Side-chain changes in a minibinder against a helix-hairpin-helix protein

The target is Helix-hairpin-helix DNA-binding motif class 1 domain-containing protein.

Target sequence: MPKDIRQIEGIGKSYAEKLKSIGISTVEELLEKGATSKGREEIAEKIGISSKVVLKWVNKADLMRVRGIGEEYADLLEAAGVDTVPELSRRNPENLYEKIVEVNKEKKLVRQLPGVNKVAKWVEEAKKLPKKVTY

Starting binder sequence: SREEIIGDINYLQDRLEEREEEHRERLARVEAQGKLDTPEGREAEARAERFAATDRAIIEGQIRELEEELAQ

In silico complex, binder last:
């Protein structure tokens, strides 16, 4: 069940076509090829963007490994200060839920907030995932 | 590898600085609303301070664990 690369915020039609030309059509392929700093530098050079932008995309792809985290929830977590799976795995679910509620009041990123039990499941799933991205 | 661990530490140090800046901006917005004399304003300030303390503790903990790995 590969996820289309355009599920990542910021990747529109133009960047998706450039990524396809270098063998990246899915969120999973982006994560695999961009897992290391060297891999992200290669992607950045080939498609003409900064490696910092590639890292933001890769971090979202990494978060989307967590069951139930799709594009909107990955954006919500980023806005709440959770960019990476290791960061998510260290969060207290109740405190993170409180932060998510406040961030969404300000930015209105999702129509339906995740409940605290869903956030707790995300934290536990994050603890089980092998570390994939290095910086 | 040692290079990857060092890279991760550098990334986390940059993240810590970025989070500190974001928290200063959030606190400034709370203060600019001019409601710190109210229970609601004091609660907003306390939440912002808790969020900042939590982010700092998590990132510093990650750095410490990586530094321990590097020392092994």
């Amino acid at each position: 069940m590969p996820k289309d690369i355009r599920q990542i915020e910021g990747i529109g039609k133009s960047y998706a076509e450039k990524l396809k030309s270098i063998g990246i059509s899915t969120v999973e392929e982006l994560l695999e090829k961009g897992a290391t700093s060297k891999g992200r530098e290669e992607i950045a050079e080939k498609i003409g963007i900064s490696s910092k932008v590639v890292l933001k995309w890769v971090n979202k792809a990494d978060l989307m490994r967590v069951r139930g985290i799709g594009e909107e929830y990955a954006d919500l977590l980023e806005a709440a200060g959770v960019d990476t799976v290791p960061e998510l795995s260290r969060r207290n679910p109740e405190n993170l839920y409180e932060k998510i509620v406040e961030v969404n009041k300000e930015k209105k990123l999702v129509r339906q907030l995740p409940g605290v039990n869903k956030v707790a499941k995300w934290v536990e799933e994050a603890k089980k995932l092998p570390k994939k991205v290095t910086y | 590898s040692r290079e990857e661990i060092i890279g991760d530490i550098n990334y986390l140090q940059d993240r810590l600085e970025e989070r500190e800046e974001e928290h200063r901006e959030r606190l400034a917005r709370v203060e600019a609303q001019g409601k710190l004399d109210t229970p609601e304003g004091r609660e907003a300030e306390a939440r912002a301070e808790r969020f900042a303390a939590t982010d700092r503790a998590i990132i510093e903990g990650q750095i410490r664990e990586l530094e321990e790995e590097l020392a092994q």

All structures and outcomes described here are computed predictions, and none has been measured in the laboratory.

The first mutant changes the binder at E22→V and Q62→M. E22, in helix 1, has no stable contact with the target, while Q62, in helix 2, rests against target R90. The mutant ranks better than the starting design and becomes the baseline. V22 also makes no lasting contact, but M62 lies across target P86, E87 and R90, while binder Y11 loses a hydrogen bond to target N59. Methionine's flexible, nonpolar chain probably suits the proline ring and the hydrocarbon stems of the charged residues, although V22 may contribute too.

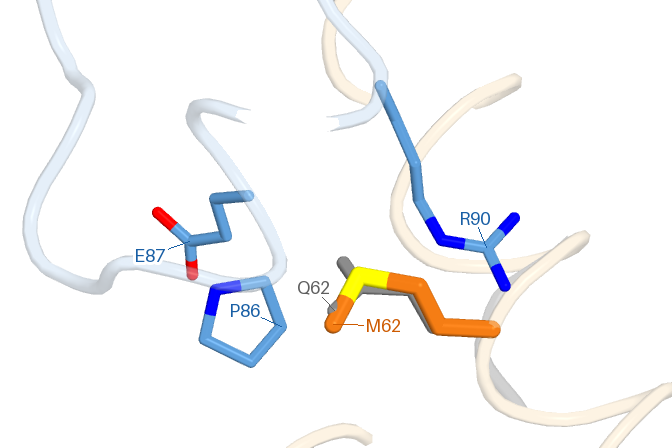
Q62→M beside target P86, E87 and R90, with the old side chain in gray, the new one in orange and target residues in blue. Throughout, dashed lines are the polar contacts of just the one model drawn; the discussion ignores those that don't recur across predictions.

R26→K in helix 1 is paired with R47→K in helix 2. R26 forms salt bridges with target E102 and E106, close to the like-charged K99, and R47 pairs with E102. Predicted affinity is essentially unchanged, and the baseline stands. K26 keeps both bridges, while K47 gives up its bridge and leans on target E98. Lysine appears to supply the positive charge at position 26 adequately.

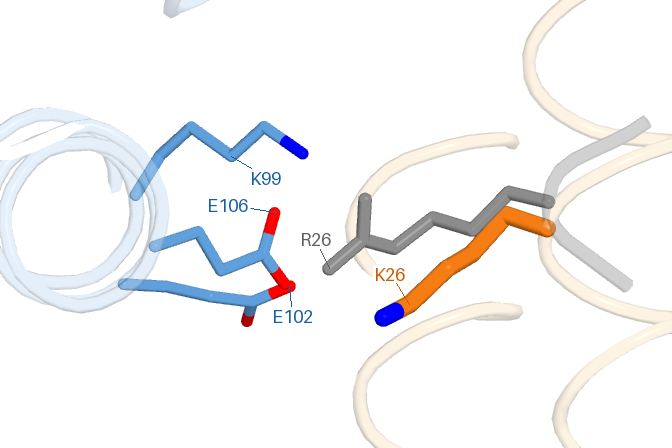
R26→K with target K99, E102 and E106.

The next mutant carries I58→Q and M62→D in helix 2, where I58 packs against target R90 and R91 and M62 covers P86, E87 and R90. It ranks far worse, and the binder shifts on the target. Q58 touches R91 and hydrogen-bonds to K99, and D62 touches R90 and forms a salt bridge with R91. Binder Y11 gains contacts, but R50 and F51 lose target E98, and D8 loses its bond to Y135. The new polar interactions seem a poor exchange for nonpolar packing.

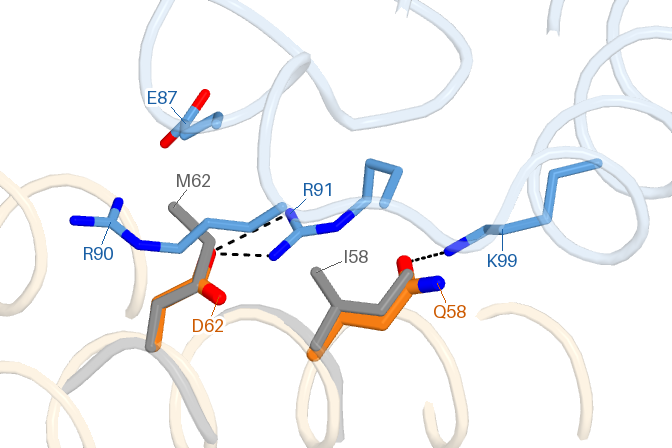
M62→D and I58→Q with target E87, R90, R91 and K99, the old binder superposed on the new pose.

E4→K and R15→Q both fall in helix 1. E4 rests on target T134, while R15 lies against D83 and E87, forms salt bridges with both and hydrogen-bonds to the G81 backbone. The modelled interface deteriorates sharply, and the binder cannot be placed reliably. Removing the positive partner of the target's acidic pair is a plausible cause, though the charge reversal at position 4 may share responsibility.

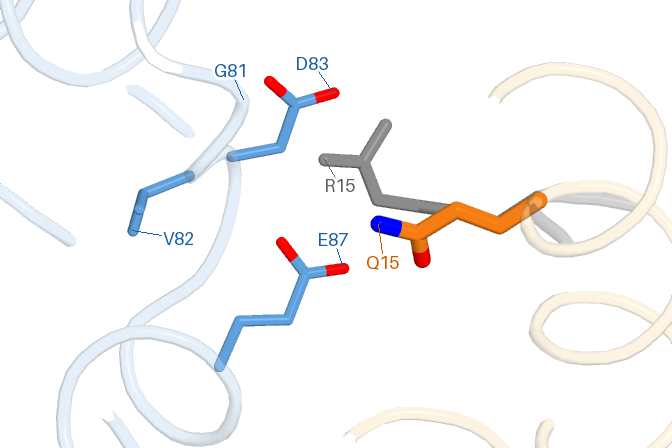
R15→Q with target G81, V82, D83 and E87, the mutant superposed on the baseline pose.

V30→I in helix 1 and E45→K in helix 2 replace residues that make no persistent contact with the target. This mutant is predicted to bind more tightly and becomes the new baseline. Neither I30 nor K45 engages the target, so the contacts do not explain the gain. An effect on the binder's own packing or charge balance is possible.

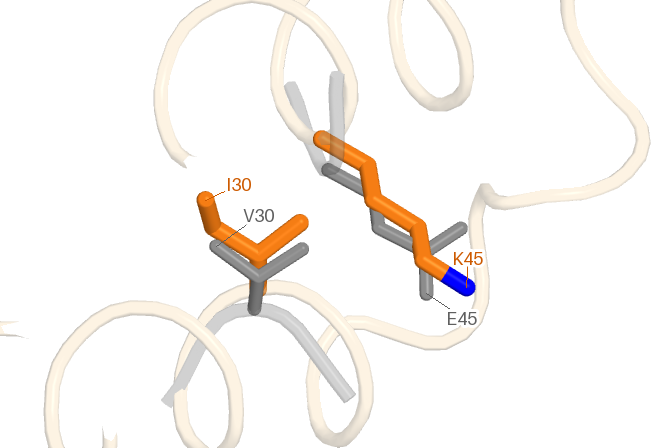
V30→I and E45→K, with no target residue near enough to be drawn.

D8→K is combined with I58→A. In helix 1, D8 forms a salt bridge with target K131 and a hydrogen bond to the backbone of the terminal Y135; I58 sits against R90 and R91. Predicted affinity falls steeply. K8 merely rests on Y135, and A58 only grazes R91. Lysine cannot pair with the positive K131, and alanine is probably too short to cover the arginines, so either change could be costly.

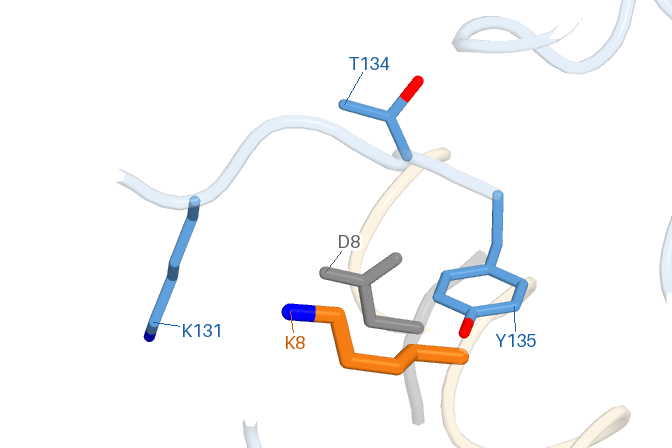
D8→K with target K131, T134 and Y135.

Y11→F and D55→Y alter both helices. Y11, in helix 1, packs against target L55 and Y135, and binder D55, in helix 2, forms a salt bridge with target R91. The mutant ranks far worse, with no dependable binding position. Phenylalanine keeps the ring and lacks only the hydroxyl, whereas tyrosine at 55 removes a charge and adds bulk. The latter looks more disruptive, but the effects cannot be separated.

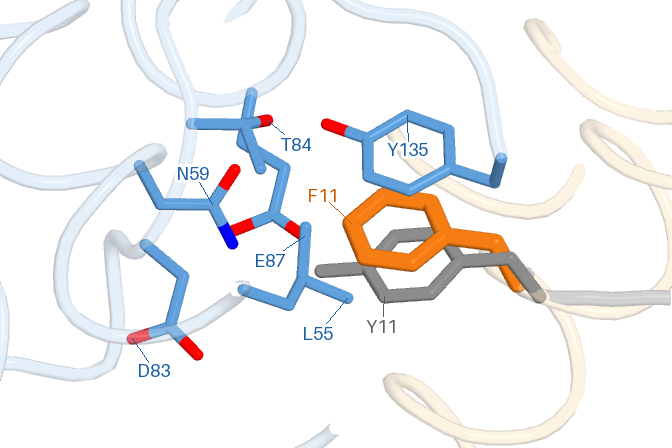
Y11→F with target L55, N59, D83, T84, E87 and Y135, the mutant superposed on the baseline pose.

Another mutant joins E4→F, at the contact with target T134, to I58→N, at the contact with R90 and R91. It is predicted to bind more weakly. F4 still rests on T134, while N58 trades the packing for a backbone hydrogen bond with R90. The lost isoleucine packing is the likelier cause, since the contact at position 4 survives.

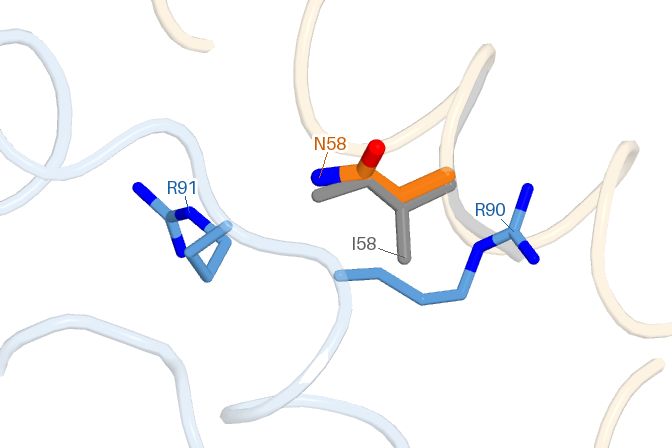
I58→N with target R90 and R91.

R19→K changes a helix 1 residue that only brushes target A80 and G81, and F51→W enlarges a helix 2 ring that lies on target E98 and K99. The modelled interface deteriorates. K19 hydrogen-bonds to the G81 backbone but comes near the positive R91. W51 contacts N95, L96 and K99 and leaves E98, as does binder R47. Despite new packing of binder I59 on target E87, charge repulsion or the repositioned ring may tip the balance.

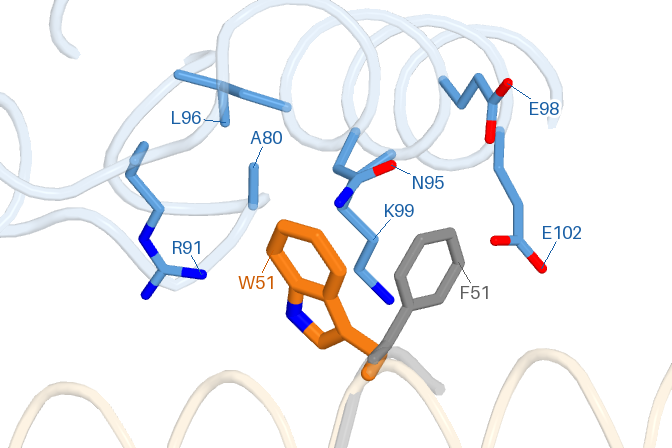
F51→W with target A80, R91, N95, L96, E98, K99 and E102.

R15→L and I58→T replace the arginine that binds target G81, D83 and E87 and the isoleucine that covers R90 and R91. The pair is predicted to weaken binding greatly. L15 now touches target G10, outside the original site, and T58 has no lasting contact. Leucine cannot form salt bridges and threonine offers less nonpolar surface, which probably leaves both helices poorly anchored.

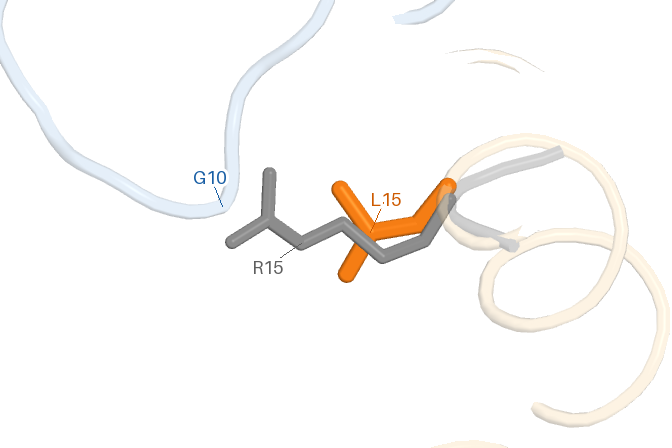
R15→L with target G10, the old binder superposed on the new pose.

R15→Q is next tested with R26→M, replacing the arginines that pair with target D83 and E87 and with E102 and E106, respectively. The mutant ranks worse. Q15 hydrogen-bonds to D83, and M26 no longer engages the target. Binder R19 takes over the bonds to G81, D83 and E87, which may cushion the loss. Because R15→Q is compatible with a defined pose here, it may not have acted alone when paired with E4→K.

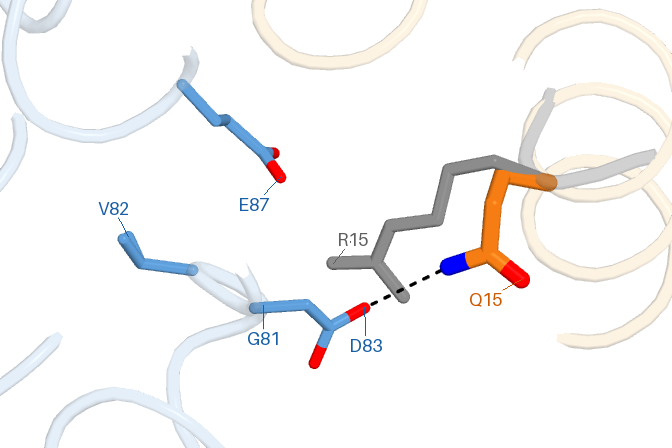
R15→Q with target G81, V82, D83 and E87.

Y11→W enlarges the ring against target L55 and Y135, and D55→F replaces the binder's acidic partner for target R91. Predicted affinity falls substantially, and no reliable arrangement of the complex emerges. Tryptophan may crowd its site, but this mutant also shares a feature with the Y11→F, D55→Y pair: an uncharged ring in place of the aspartate.

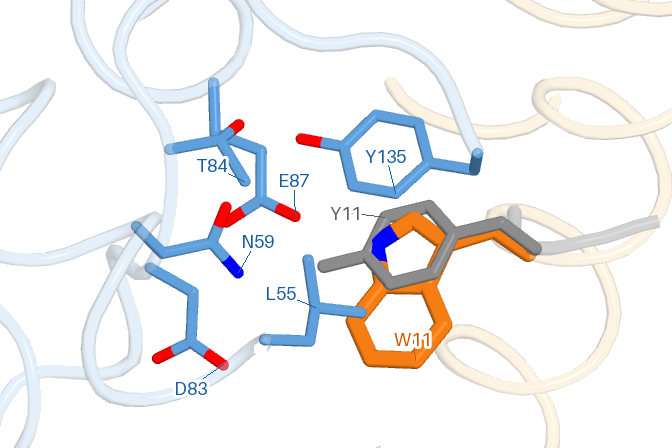
Y11→W with target L55, N59, D83, T84, E87 and Y135, the mutant superposed on the baseline pose.

R15→I is combined with F51→Y. R15 holds the target loop at G81 and D83 along with E87, and F51 packs against E98 and K99. The mutant ranks far worse, and its placement on the target is uncertain. Isoleucine offers neither charge nor side-chain hydrogen bonds to the acidic patch, a likelier explanation than the hydroxyl added at 51.

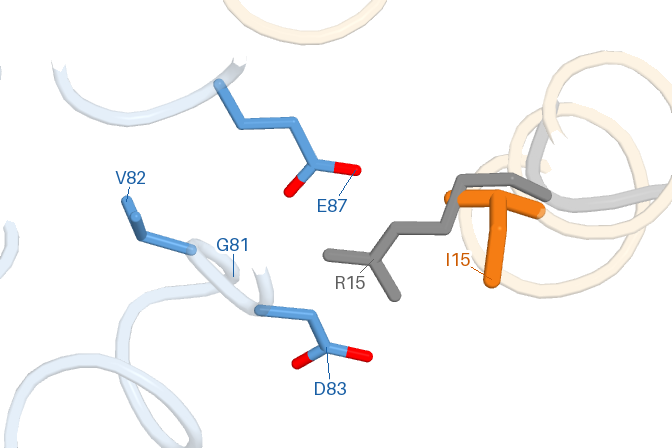
R15→I with target G81, V82, D83 and E87, the mutant superposed on the baseline pose.

E18→K and R19→A are neighbors in helix 1, where E18 has no stable target contact and R19 lightly touches A80 and G81. Together they are predicted to weaken binding. Neither new residue holds on to the target. Elsewhere, binder Y11 bonds to target N59 and binder D55 to K99, while R47 slips off E98. These small shifts give no clear reason for the decline.

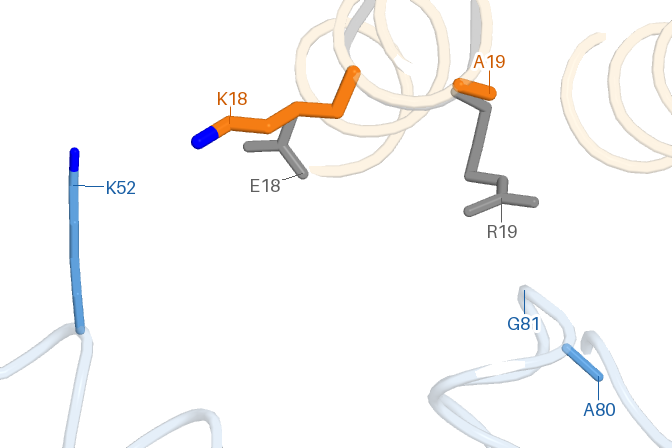
R19→A and E18→K with target K52, A80 and G81.

R19→P and D55→G replace the light contact with target A80 and G81 and the salt bridge to R91. The modelled interface deteriorates severely, leaving no trustworthy pose. Proline interrupts a helix's backbone hydrogen bonding and glycine makes it more flexible, so damage to both helices may compound the loss of the aspartate.

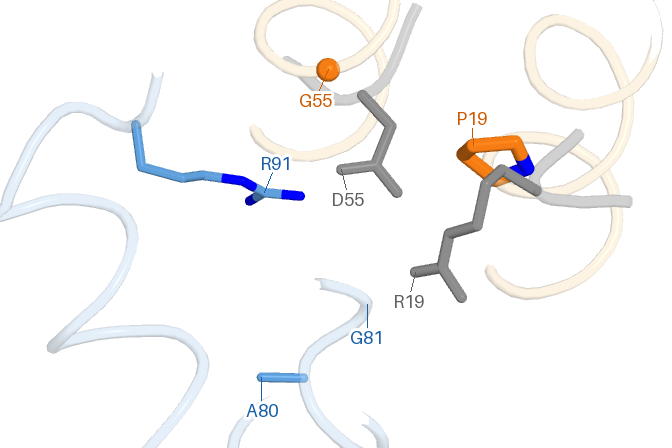
R19→P and D55→G with target A80, G81 and R91, the mutant superposed on the baseline pose.

I58→L and M62→E change the helix 2 residues that together cover target P86, E87, R90 and R91. This mutant is predicted to bind far more weakly. Neither replacement stays in contact, and binder E65 loses its salt bridge to R90. Glutamate may be repelled by target E87, and leucine, though nonpolar, branches differently from isoleucine and may fit less well.

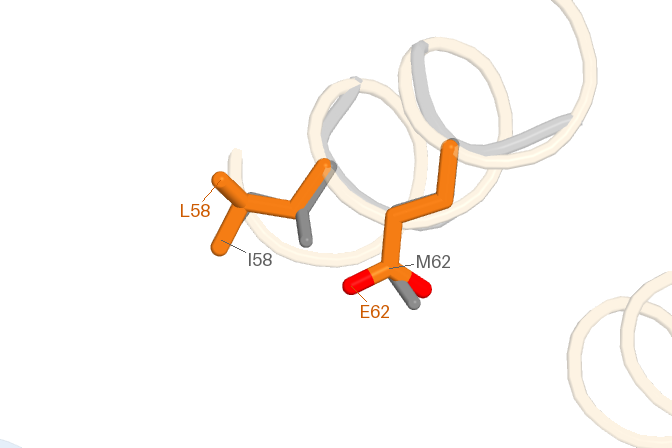
M62→E and I58→L, the old binder superposed on the new pose, with no target residue near enough to be drawn.

R50→L and T54→L lie a turn apart in helix 2. R50 forms a salt bridge with target E98, and T54 only skims R91. The mutant ranks level with the baseline and is not carried forward. L50 makes no lasting contact and binder R47 stops packing on E98, while L54 settles against target N95. Either the bridge contributes little or the new packing offsets its loss.

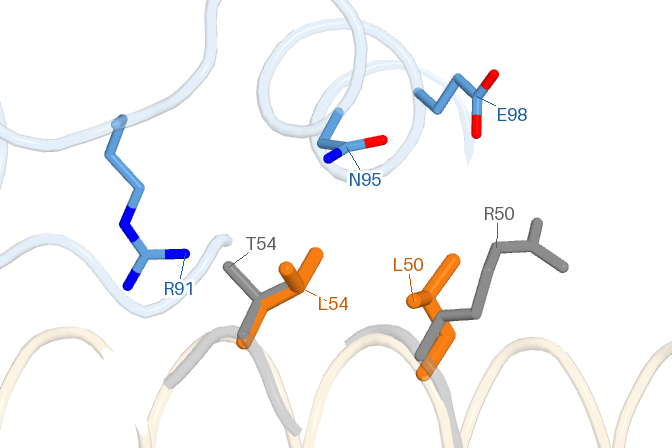
T54→L and R50→L with target R91, N95 and E98.

Y11→E replaces the ring against target L55 and Y135, and E65→Q neutralizes the helix 2 residue that forms a salt bridge with R90. Predicted affinity falls sharply. E11 touches Y135 but not L55, and Q65 holds R90 by a hydrogen bond instead. Binder R15 also loses its G81 bond and its packing on D83, as R19 moves in to bind G81, D83 and E87. A charge is probably ill suited to the nonpolar L55 surface, and the lost bridge may add to the cost.

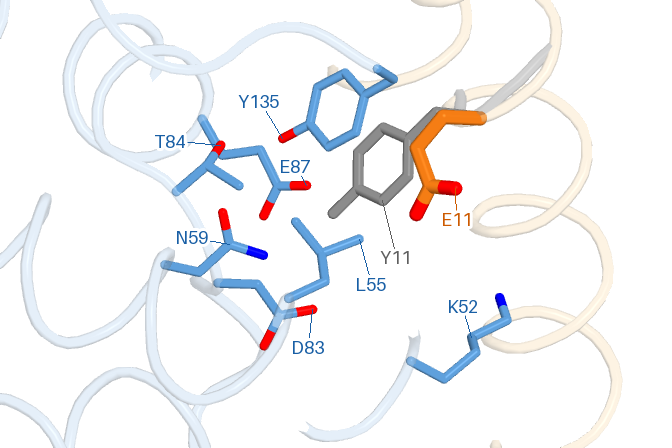
Y11→E with target K52, L55, N59, D83, T84, E87 and Y135.

The best design overall carries E22→V, V30→I, E45→K and Q62→M. It ranks far better than the starting binder, and its interface is predicted with confidence.

Final binder sequence: SREEIIGDINYLQDRLEEREEVHRERLARIEAQGKLDTPEGREAKARAERFAATDRAIIEGMIRELEEELAQ

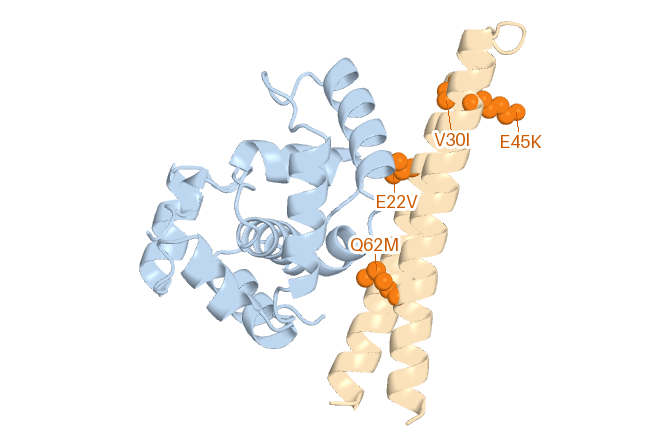
The final complex, with the target in pale blue, the binder in pale orange and side chains that differ from the start as orange spheres.

The predictions favor a binder that combines matched charges with well-fitted nonpolar packing, although paired changes leave each residue's share uncertain. On helix 1, they favor an acid at 8 for target K131 and the Y135 backbone, tyrosine at 11 against L55 and Y135, and arginine at 15 for G81, D83 and E87. At 26, either arginine or lysine appears to suit target E102 and E106. On helix 2, they favor phenylalanine at 51 against target E98 and K99, aspartate at 55 for R91, isoleucine at 58 across R90 and R91, methionine at 62 over P86, E87 and R90, and glutamate at 65 for R90. The salt bridges from binder positions 47 and 50 look more negotiable.

The predictions argue against neutralizing binder R15 or D55, reversing the charge at 8, placing acids at 11 or 62, and putting proline or glycine within the helices. Every mutant that replaces I58 also ranks worse, as does every one that replaces R19, despite that residue's slight contact. In particular, the target's R90 and R91 appear to want nonpolar cover along their stems as well as acids at their charged tips.